# A Minibinder Against an Archaeal tRNA-Binding Domain-Containing Protein

The target is a tRNA-binding domain-containing protein from Archaea; its sequence, possibly one domain of the whole, is: MHFENLNLRVGKINAVKDHSNADRLYVISVDLGKISRDLQIVSGIREFYTKEELLGKNIIVLVNLESAVFRGIESNGMLLAADFSGDISLLTANGSSQGDRVFIENMNLDSEEEKITFEDWKKIKLTTLNNKVKLDNLFLKTDNEEVITDKEVSDGCNIQ

The starting design, a 72-residue minibinder, is: MKLSKPYLKRFLELFEKKVDKFGSFSFQYYFYYRYDKVLESGDPEAMEEYIEELMEDPDGKKVVEKVLKEMQ

Predicted starting complex, target first:
């Protein structure tokens, strides 16, 4: 499993609903441009963000993750966040467009992007440094900017 | 140890309720990724294996302890 097997994209949150059967989950519709206009994801960020804070926000989405069902609602991808001291910070790229690819330097962009499992995702260790996100010594970026956390976080936080 | 299918099913259903109350952000996705598939299998061995895997995670272990308290 290599980083280039991850299909990471910038998405804009179009809608946020409470999950009717879970207290900590939102059901989120994400605009990923040409990839999908309305990707449904389920995420456990409800205790950390209000719907107002989320609506219209740029986030980073793993789009080739195998689908999962969260208390009866299908999730077709996963947003990325830094986990720090009982709080979280969403990853974002505010100067980038929906559907823009997140990559690292010298990444093979021609590789096939097959579906991956959650166990595959766990093999890739992303961490924070100065509110940016890195794999080893390489920073995650779009064509326009480096990916950042939306809050100030300590260095060395894991991305979940 | 040979746990019955009804016991394992009740265990996992209580576990799910506790995850909603006590699970960390990262643990919720880890739990839900396989949960419905394991229940739909109807296989007690798959359920036992899944519970063992959940217990390897520190958050999963804490939730198991709460479920065991409630069951007995």
């Amino acid at each position: 499993m290599h980083f280039e097997n991850l299909n990471l994209r910038v998405g804009k949150i179009n809608a946020v609903k409470d999950h009717s059967n879970a207290d900590r989950l939102y059901v989120i519709s994400v605009d990923l441009g040409k990839i999908s206009r309305d990707l449904q994801i389920v995420s456990g960020i409800r205790e950390f963000y209000t719907k107002e804070e989320l609506l219209g926000k740029n986030i980073i989405v793993l789009v080739n993750l195998e689908s999962a069902v969260f208390r009866g609602i299908e999730s077709n991808g996963m947003l990325l966040a830094a986990d720090f001291s009982g709080d979280i910070s969403l990853l974002t790229a505010n100067g980038s467009s929906q559907g823009d690819r997140v990559f690292i330097e010298n990444m093979n962009l021609d590789s096939e992007e097959e579906k991956i499992t959650f166990e595959d995702w766990k093999k890739i260790k992303l961490t924070t440094l100065n509110n940016k996100v890195k794999l080893d010594n390489l920073f995650l970026k779009t064509d326009n900017e480096e990916v950042i956390t939306d809050k100030e976080v300590s260095d060395g936080c894991n991305i979940q | 140890m040979k746990l019955s299918k009804p016991y394992l099913k009740r265990f996992l259903e209580l576990f799910e309720k506790k995850v909603d109350k006590f699970g960390s952000f990262s643990f919720q996705y880890y739990f839900y990724y396989r949960y419905d598939k394991v229940l739909e299998s109807g296989d007690p061995e798959a359920m036992e294996e899944y519970i063992e895997e959940l217990m390897e995670d520190p958050d999963g272990k804490k939730v198991v302890e709460k479920v065991l308290k409630e069951m007995q």

All structures here are computed, and every effect on binding is judged from how a structure prediction model rates the interface, not measured.

## The face of helix 2 toward Phe70 and Phe118

Q: Tyr32 sits on the binder's helix 2, where it packs against the target's Phe70 and Arg71. Step 1 tries a single replacement in the starting design, Tyr32 to Asp. What's the predicted binding outcome?

A: A reduction, so the starting design remains the best design so far. The model no longer places residue 32 reliably, so no new contacts can be described. A likely reason is that Asp, though opposite in charge to Arg71, has no ring to lay against Phe70.

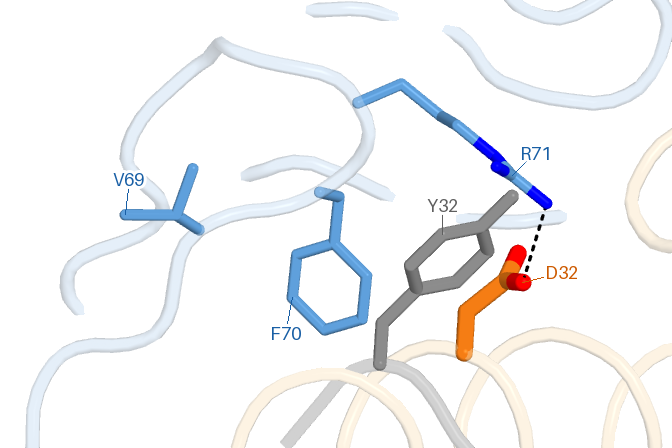
Tyr32 to Asp, with the old side chain in gray, the new one in orange and the target's Val69, Phe70 and Arg71 in blue. Here and below, any dashes link polar atoms that lie close in one sampled model; the discussion ignores those that don't recur across predictions.

Q: Step 2 makes two replacements in the starting design: Phe22 to Glu and Tyr29 to Asn. Phe22, at the end of helix 1, only grazes the target's Arg24. Tyr29, on helix 2, packs on the target's Leu65, Phe70, Met78 and Phe118. Does the double variant enhance predicted binding of the binder to the target?

A: Yes, it is predicted to enhance binding, and it becomes the best design so far. Glu22 still only grazes Arg24, and Asn29 keeps Phe118 alone. Elsewhere, the binder's Lys21 gains a salt bridge with the target's Asp23, and Tyr33 now packs on Ala68. The direct contacts at position 29 shrink, so they don't explain the gain, and the two replacements can't be told apart.

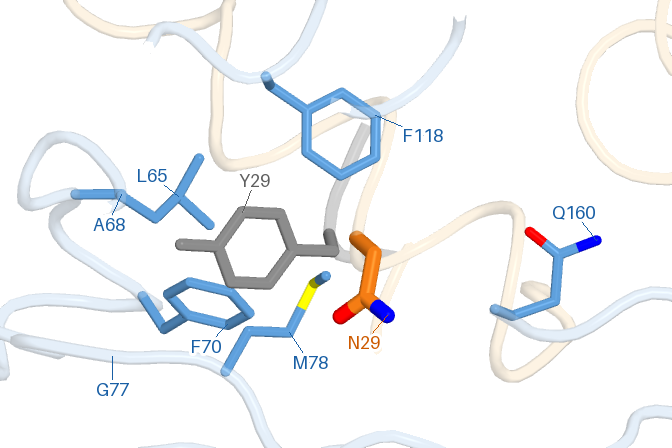
Tyr29 to Asn, near the target's Leu65, Ala68, Phe70, Gly77, Met78, Phe118 and Gln160.

Q: Step 3 pairs Gln28 to Met with Tyr33 to Leu, both on helix 2. Gln28 lightly touches the target's Arg24, Leu25 and Gly44. Tyr33 packs on Leu65, Glu66, Ala68, Phe70 and Phe118, and its side chain hydrogen-bonds to the backbone of Gly77. Do these replacements make this a weaker binder of the target, by prediction?

A: Yes, weaker, and the best design so far is kept. Met28 packs on Arg24 and Leu25, while Leu33 keeps only Leu65, Phe70 and Phe118. Asp20 picks up a salt bridge with the target's Arg71, but Lys21 loses its own with Asp23. Perhaps Leu, with no aromatic ring, covers this greasy surface less fully, though Met28 may share the blame.

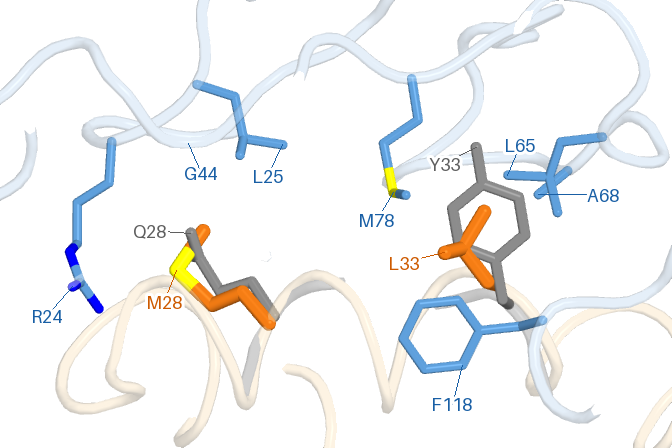
Tyr33 to Leu and Gln28 to Met, near the target's Arg24, Leu25, Gly44, Leu65, Ala68, Met78 and Phe118.

Q: Step 4 makes four replacements in the best design so far: Glu16 to Lys, Asn29 to Phe, Arg34 to Gln and Lys37 to Arg. Glu16, on helix 1, packs on the target's Arg71 and bonds to it through its backbone. On helix 2, Asn29 packs on Phe118, Arg34 forms a salt bridge with Glu119, and Lys37 forms one with Glu66. Does the set weaken or strengthen predicted binding?

A: It weakens it, by a large margin, and is not carried forward. The model settles on no dependable placement for any of the four new side chains. One plausible factor is charge: Lys16 would bring a positive group toward the positive Arg71. Still, the four can't be separated.

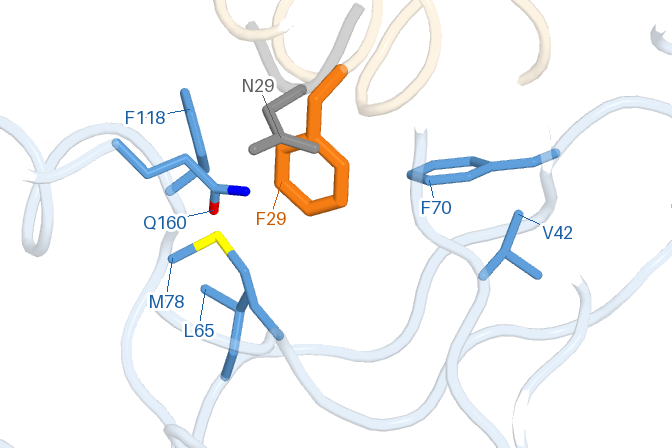
Asn29 to Phe, near the target's Val42, Leu65, Phe70, Met78, Phe118 and Gln160.

## From Gly44 across to Arg71

Q: Phe25 opens helix 2 and packs on the target's Gly44, Ile45, Ala81, Ile88 and Gln160. What's the predicted binding outcome of step 5, the single replacement Phe25 to Tyr?

A: No meaningful shift, so the best design so far stands. Tyr25 touches exactly the same five target residues. The aromatic ring is preserved, and the added hydroxyl seems to bring neither a clear benefit nor a clear cost.

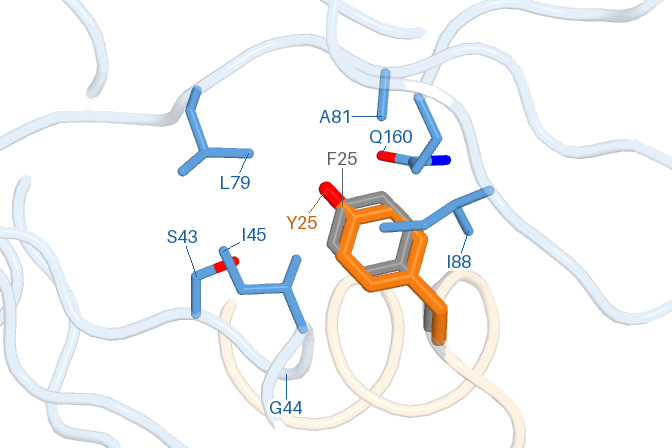
Phe25 to Tyr, near the target's Ser43, Gly44, Ile45, Leu79, Ala81, Ile88 and Gln160.

Q: Step 6 combines Glu16 to His on helix 1 with Tyr32 to Met on helix 2. Glu16 packs on the target's Arg71 and hydrogen-bonds to it through its backbone; Tyr32 packs on Phe70 and Arg71. Does the double variant enhance predicted binding?

A: No, it is predicted to reduce binding, and the best design so far is unchanged. His16 still packs on Arg71, now with a hydrogen bond from its side chain. Met32 keeps Phe70 and reaches Leu25, but leaves Arg71. Lys21 also loses its salt bridge with Asp23. The pair gives up a negative charge and an aromatic ring beside Arg71, and either loss could matter.

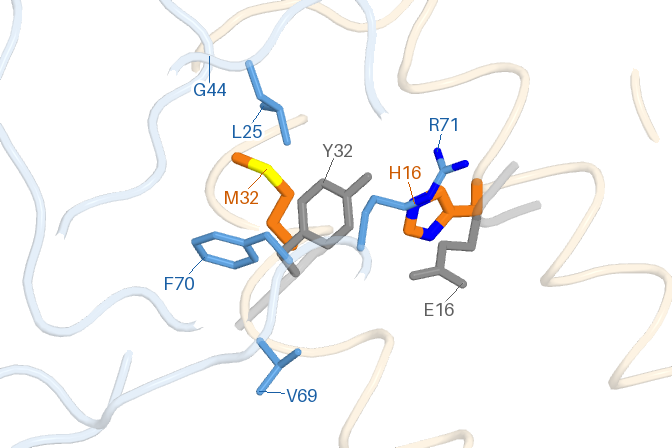
Tyr32 to Met and Glu16 to His, near the target's Leu25, Gly44, Val69, Phe70 and Arg71.

Q: Step 7 brings four replacements: Lys21 to Arg, Glu22 to Asp, Asn29 to Pro and Lys37 to Gln. Lys21 has a salt bridge with the target's Asp23 and a backbone hydrogen bond to Arg24, which Glu22 merely grazes. Asn29 packs on Phe118, and Lys37 pairs with Glu66. Do they make the design a weaker binder, by prediction?

A: Yes, weaker, so none is carried forward. Arg21 keeps the backbone bond but not the salt bridge, Asp22 still only grazes Arg24, Pro29 stays on Phe118, and Gln37 has no lasting contact. Proline generally fits poorly within a helix, which may contribute, but the step can't single it out.

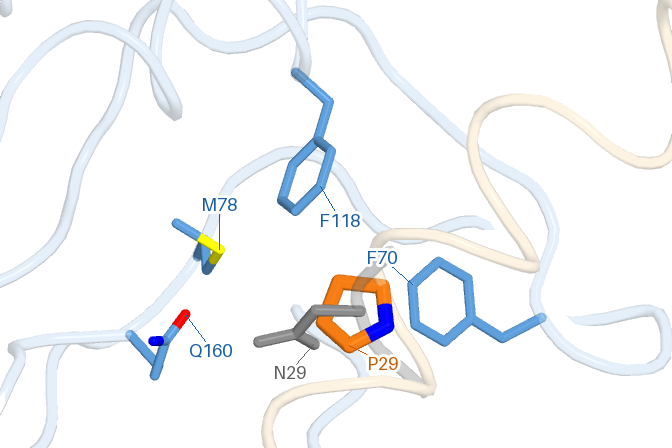
Asn29 to Pro, near the target's Phe70, Met78, Phe118 and Gln160.

## The center of helix 2 and the Arg71 edge

Q: In the best design so far, Tyr33 packs on the target's Leu65, Glu66, Ala68, Phe70 and Phe118, and its side chain hydrogen-bonds to the backbone of Gly77. Step 8 is one replacement, Tyr33 to Phe. Does it weaken or strengthen predicted binding?

A: It strengthens it, and the variant becomes the best design so far. Phe33 gives up the bond to Gly77 and the contact with Glu66, but keeps the four nonpolar neighbors and adds Met78. Nearby, Lys37 trades its salt bridge with Glu66 for packing there and a side-chain hydrogen bond to the backbone of Ser67. A fully nonpolar ring probably suits these greasy surroundings better than one carrying a hydroxyl.

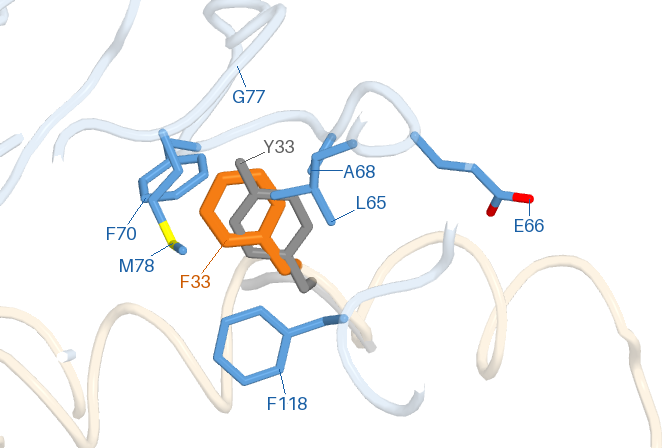
Tyr33 to Phe, near the target's Leu65, Glu66, Ala68, Phe70, Gly77, Met78 and Phe118.

Q: Glu16 now meets the target's Arg71 through a backbone hydrogen bond. What's the predicted binding outcome of step 9, Glu16 to Asp alone?

A: No meaningful shift, and the best design so far keeps Glu16. Asp16 packs on Arg71 and forms a salt bridge with it, as does the binder's Asp20, while Lys37 stops packing on Glu66. Both versions of residue 16 carry a negative charge, which may be why they come out level.

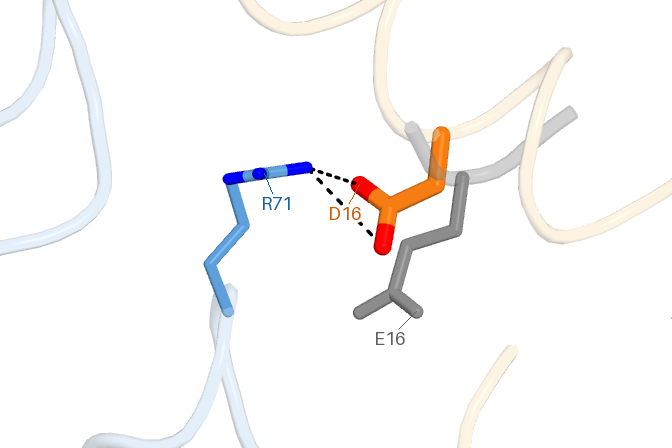
Glu16 to Asp, near the target's Arg71.

Q: Step 10 makes four replacements: Glu16 to Lys, Lys17 to Glu, Phe25 to Met and Arg34 to His. Glu16 has its backbone bond to the target's Arg71, which Lys17 just grazes. Phe25 packs on Gly44, Ile45, Ala81, Ile88 and Gln160, and Arg34 packs on and pairs with Glu119. Does the set enhance predicted binding?

A: No, it is predicted to reduce binding greatly, and the best design so far stays. Lys16 packs on Arg71, and Glu17 still grazes it. Met25 holds only Gly44 and Gln160. His34 packs on Glu119 and hydrogen-bonds to it, without the salt bridge. Met25's lost nonpolar contacts offer one likely reason among several that can't be untangled.

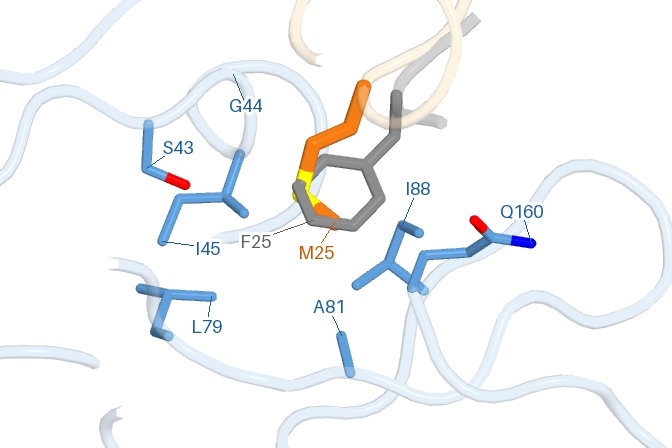
Phe25 to Met, near the target's Ser43, Gly44, Ile45, Leu79, Ala81, Ile88 and Gln160.

Q: Step 11 joins Glu16 to Asp with Gly23 to Ala, Ser26 to Ala and Tyr30 to Leu. Glu16 and Gly23, the latter in the turn between helices, make backbone hydrogen bonds to the target's Arg71 and Arg24 respectively. Ser26 bonds to Asp83 and packs on Gln160; Tyr30 packs on Phe118. Is the result a weaker binder, by prediction?

A: No, a stronger one, and all four replacements carry forward in the new best design so far. Asp16 adds packing and a salt bridge to its backbone bond, Ala23 keeps its bond, and Ala26 keeps Gln160 but loses Asp83. Leu30 packs on both Phe118 and Lys122. Asp16 made no clear difference alone, so the gain probably depends on the others or on the combination.

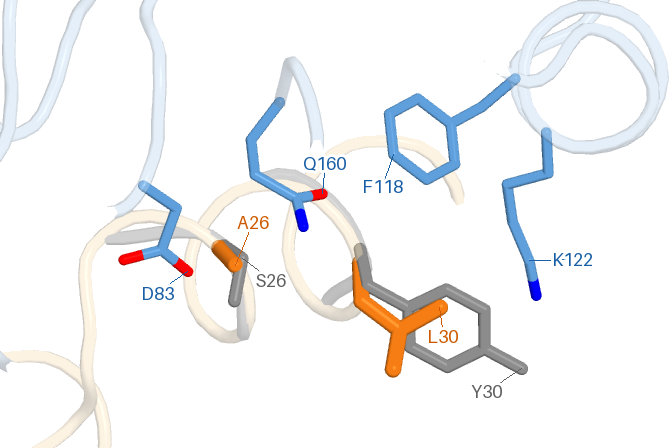
Tyr30 to Leu and Ser26 to Ala, near the target's Asp83, Phe118, Lys122 and Gln160.

## Helix 3, away from the contacts

Q: Step 12 replaces two residues on helix 3, Glu49 to Lys and Glu56 to Lys. Neither original side chain has a steady contact with the target. Does the pair weaken or strengthen predicted binding?

A: It strengthens it, and both lysines join the best design so far. Neither touches the target steadily, so the contacts don't explain the result. Two negative charges have become positive, and an effect of charge at a distance is possible but unproven.

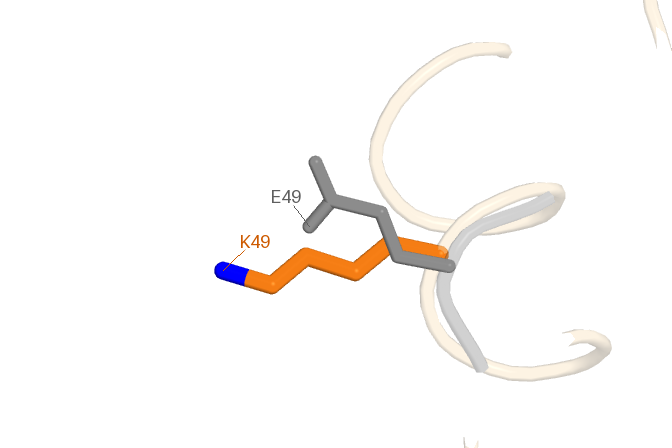
Glu49 to Lys, with no target residue close enough to be drawn.

## Asp20, Gln28 and the Arg24 loop

Q: Step 13 makes four replacements: Arg10 to Lys, Asp20 to Asn, Gln28 to Ile and Arg34 to Met. Arg10 has no steady target contact. Asp20 packs on the target's Ala22, Asp23 and Arg71, pairs with Arg71 in a salt bridge, and hydrogen-bonds to the backbone of Asp23 and, through its own backbone, to Arg24. Gln28 lightly touches Arg24, Leu25 and Gly44, and Arg34 packs on and pairs with Glu119. What's the predicted binding outcome?

A: A large reduction, so the best design so far is kept. Asn20 retains Ala22, Arg71 and the bond to Asp23's backbone. Ile28 packs on Leu25 and Phe70, Met34 packs on Phe118 and Glu119, and Lys10 remains without contact. Two salt bridges, to Arg71 and Glu119, go when the charges go, a plausible but not isolated cause.

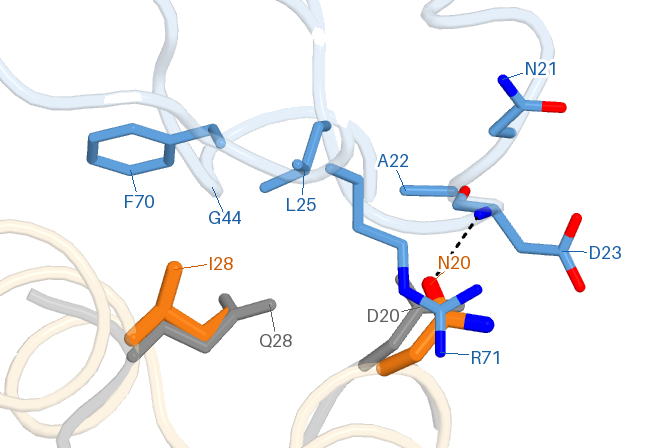
Asp20 to Asn and Gln28 to Ile, near the target's Asn21, Ala22, Asp23, Leu25, Gly44, Phe70 and Arg71.

Q: Step 14 pairs Gln28 to Ile with Glu48 to Val on helix 3. Gln28 makes its light contacts with the target's Arg24, Leu25 and Gly44; Glu48 has none that last. Does this variant enhance predicted binding?

A: No, it is predicted to reduce binding by a wide margin, and the best design so far holds. Ile28 packs on Arg24 and Leu25, and Val48 touches nothing steadily. Asp16 and Asp20 stop packing on Arg71, and Val19 loses its backbone bond to Arg24. Perhaps a polar side chain suits position 28 better, but Val48 could also contribute.

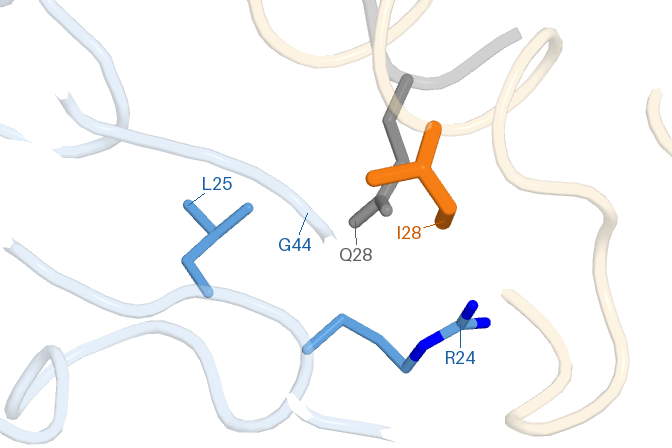
Gln28 to Ile, near the target's Arg24, Leu25 and Gly44.

## The far end of helix 1

Q: Step 15 replaces Leu3 with Lys and Arg10 with Glu. Leu3 lies in the loop before helix 1 and Arg10 on the helix itself, neither in steady contact with the target. Do they make the design a weaker binder, by prediction?

A: Yes, weaker, and the best design so far remains. Lys3 and Glu10 also lack steady target contacts, so nothing at the interface accounts for the loss, and this pair alone doesn't show which residue matters.

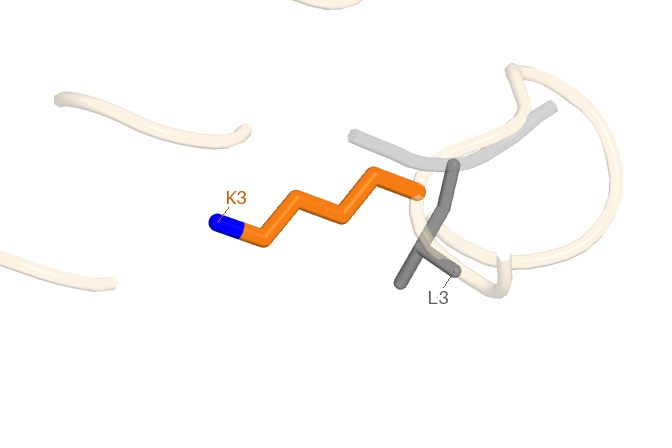
Leu3 to Lys, with no target residue close enough to be drawn.

Q: Step 16 keeps Leu3 and makes only the replacement Arg10 to Glu, again at a site without steady target contact. Does it weaken or strengthen predicted binding?

A: It weakens it, so Arg10 stays in the best design so far. Glu10 alone is enough to cost predicted binding, though it too touches nothing steadily. The contacts give no reason; the reversed charge may act at a distance or within the binder.

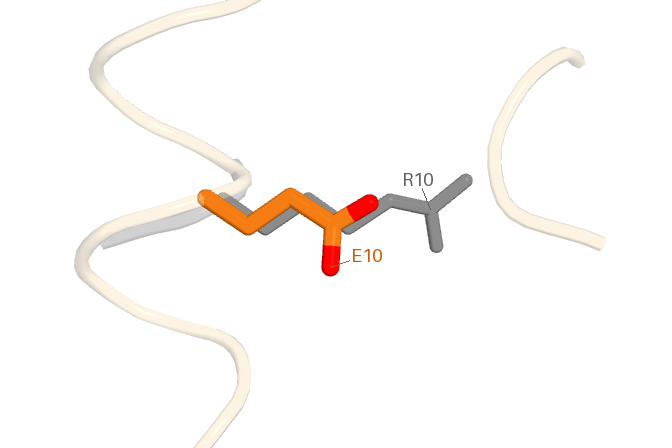
Arg10 to Glu, with no target residue close enough to be drawn.

## The turn and the residues beside it

Q: Step 17 combines Ala23 to Tyr in the turn with Leu30 to Glu on helix 2. Ala23 has a backbone hydrogen bond to the target's Arg24, and Leu30 packs on Phe118 and Lys122. What's the predicted binding outcome?

A: A large reduction, and the best design so far is unchanged. Tyr23 keeps the backbone bond. Glu30 stays on Phe118 and gains a salt bridge with Lys122, but Asp20 loses its salt bridge with Arg71. A charged group is probably a poor match for Phe118's greasy ring, though Tyr23 may be at fault as well.

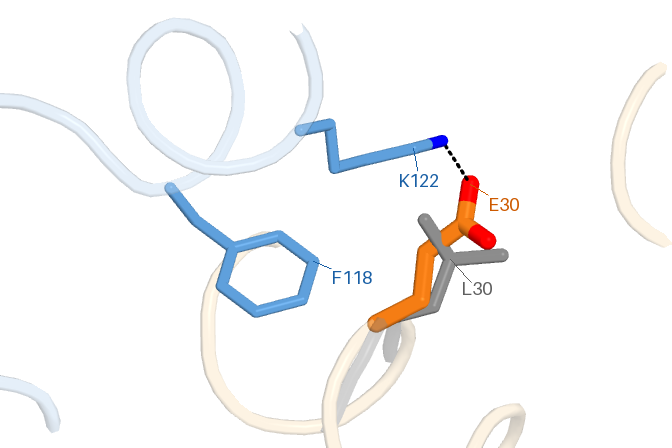
Leu30 to Glu, near the target's Phe118 and Lys122.

Q: Step 18 makes four replacements: Val19 to Pro, Asp20 to Tyr, Ala26 to Gln and Asn29 to Met. Val19 bonds through its backbone to the target's Arg24. Asp20 has its salt bridge with Arg71 and its contacts around Ala22, Asp23 and Arg24. Ala26 packs on Gln160, and Asn29 on Phe118. Does the set enhance predicted binding?

A: No, it is predicted to reduce binding severely, and it is set aside. None of the four new residues gets a trustworthy placement. Tyr20 lacks the negative charge that pairs with Arg71, which may be part of the cause.

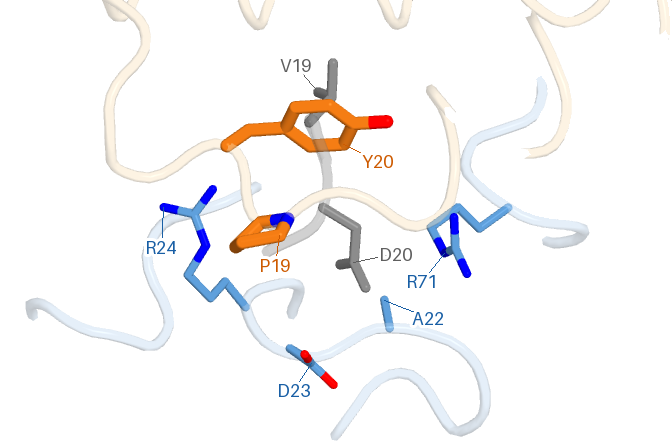
Asp20 to Tyr and Val19 to Pro, laid onto the earlier design's pose, near the target's Ala22, Asp23, Arg24 and Arg71.

## The best design overall

Q: Which design finishes as the best?

A: The one from step 12, predicted to bind far better than the starting design. It carries Glu16 to Asp, Phe22 to Glu, Gly23 to Ala, Ser26 to Ala, Tyr29 to Asn, Tyr30 to Leu, Tyr33 to Phe, Glu49 to Lys and Glu56 to Lys.

Its sequence is: MKLSKPYLKRFLELFDKKVDKEASFAFQNLFYFRYDKVLESGDPEAMEKYIEELMKDPDGKKVVEKVLKEMQ

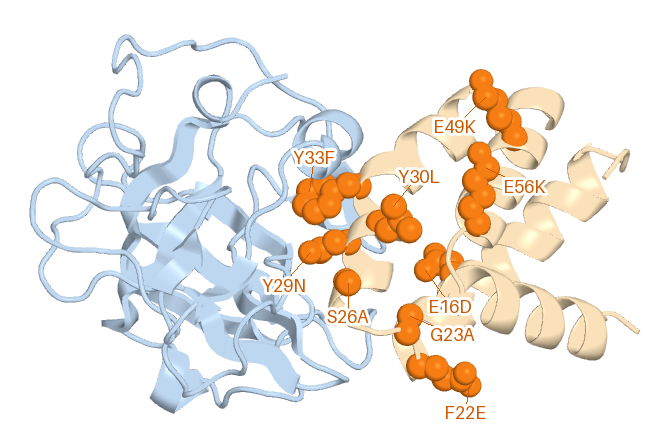
The whole final complex, with the target in pale blue, the binder in pale orange and the side chains that differ from the start as orange spheres.

## What this target wants from a binder

Q: Which positions carry the interface, and what does each need?

A: The predictions favor aromatic rings at the core of helix 2. Position 33 does best with Phe among the target's Leu65, Ala68, Phe70, Met78 and Phe118. Position 25 accepts Phe or Tyr equally, and Tyr32 suits Phe70 and Arg71. Leu30 belongs to a favored combination beside Phe118 and Lys122.

Around these, charge appears to count. A negative residue at 16, either Glu or Asp, and Asp at 20 face Arg71, while Arg34 faces Glu119. The evidence for 20 and 34 comes only from grouped replacements. Backbone bonds from the turn to Arg24 recur in the favored designs.

Q: What is best avoided?

A: The predictions disfavor Asp at 32 and Glu at 10, each tested alone. They also count against Lys at 16, Met or Ile at 28, Glu at 30, and Phe, Pro or Met at 29, but always in company, so those warnings are weaker. Added contact is no guarantee: Ile28 packs more than Gln28 in designs that fare much worse. Nor is distance a sign of irrelevance, since Arg10 and the lysines at 49 and 56 matter to the prediction without steady contact.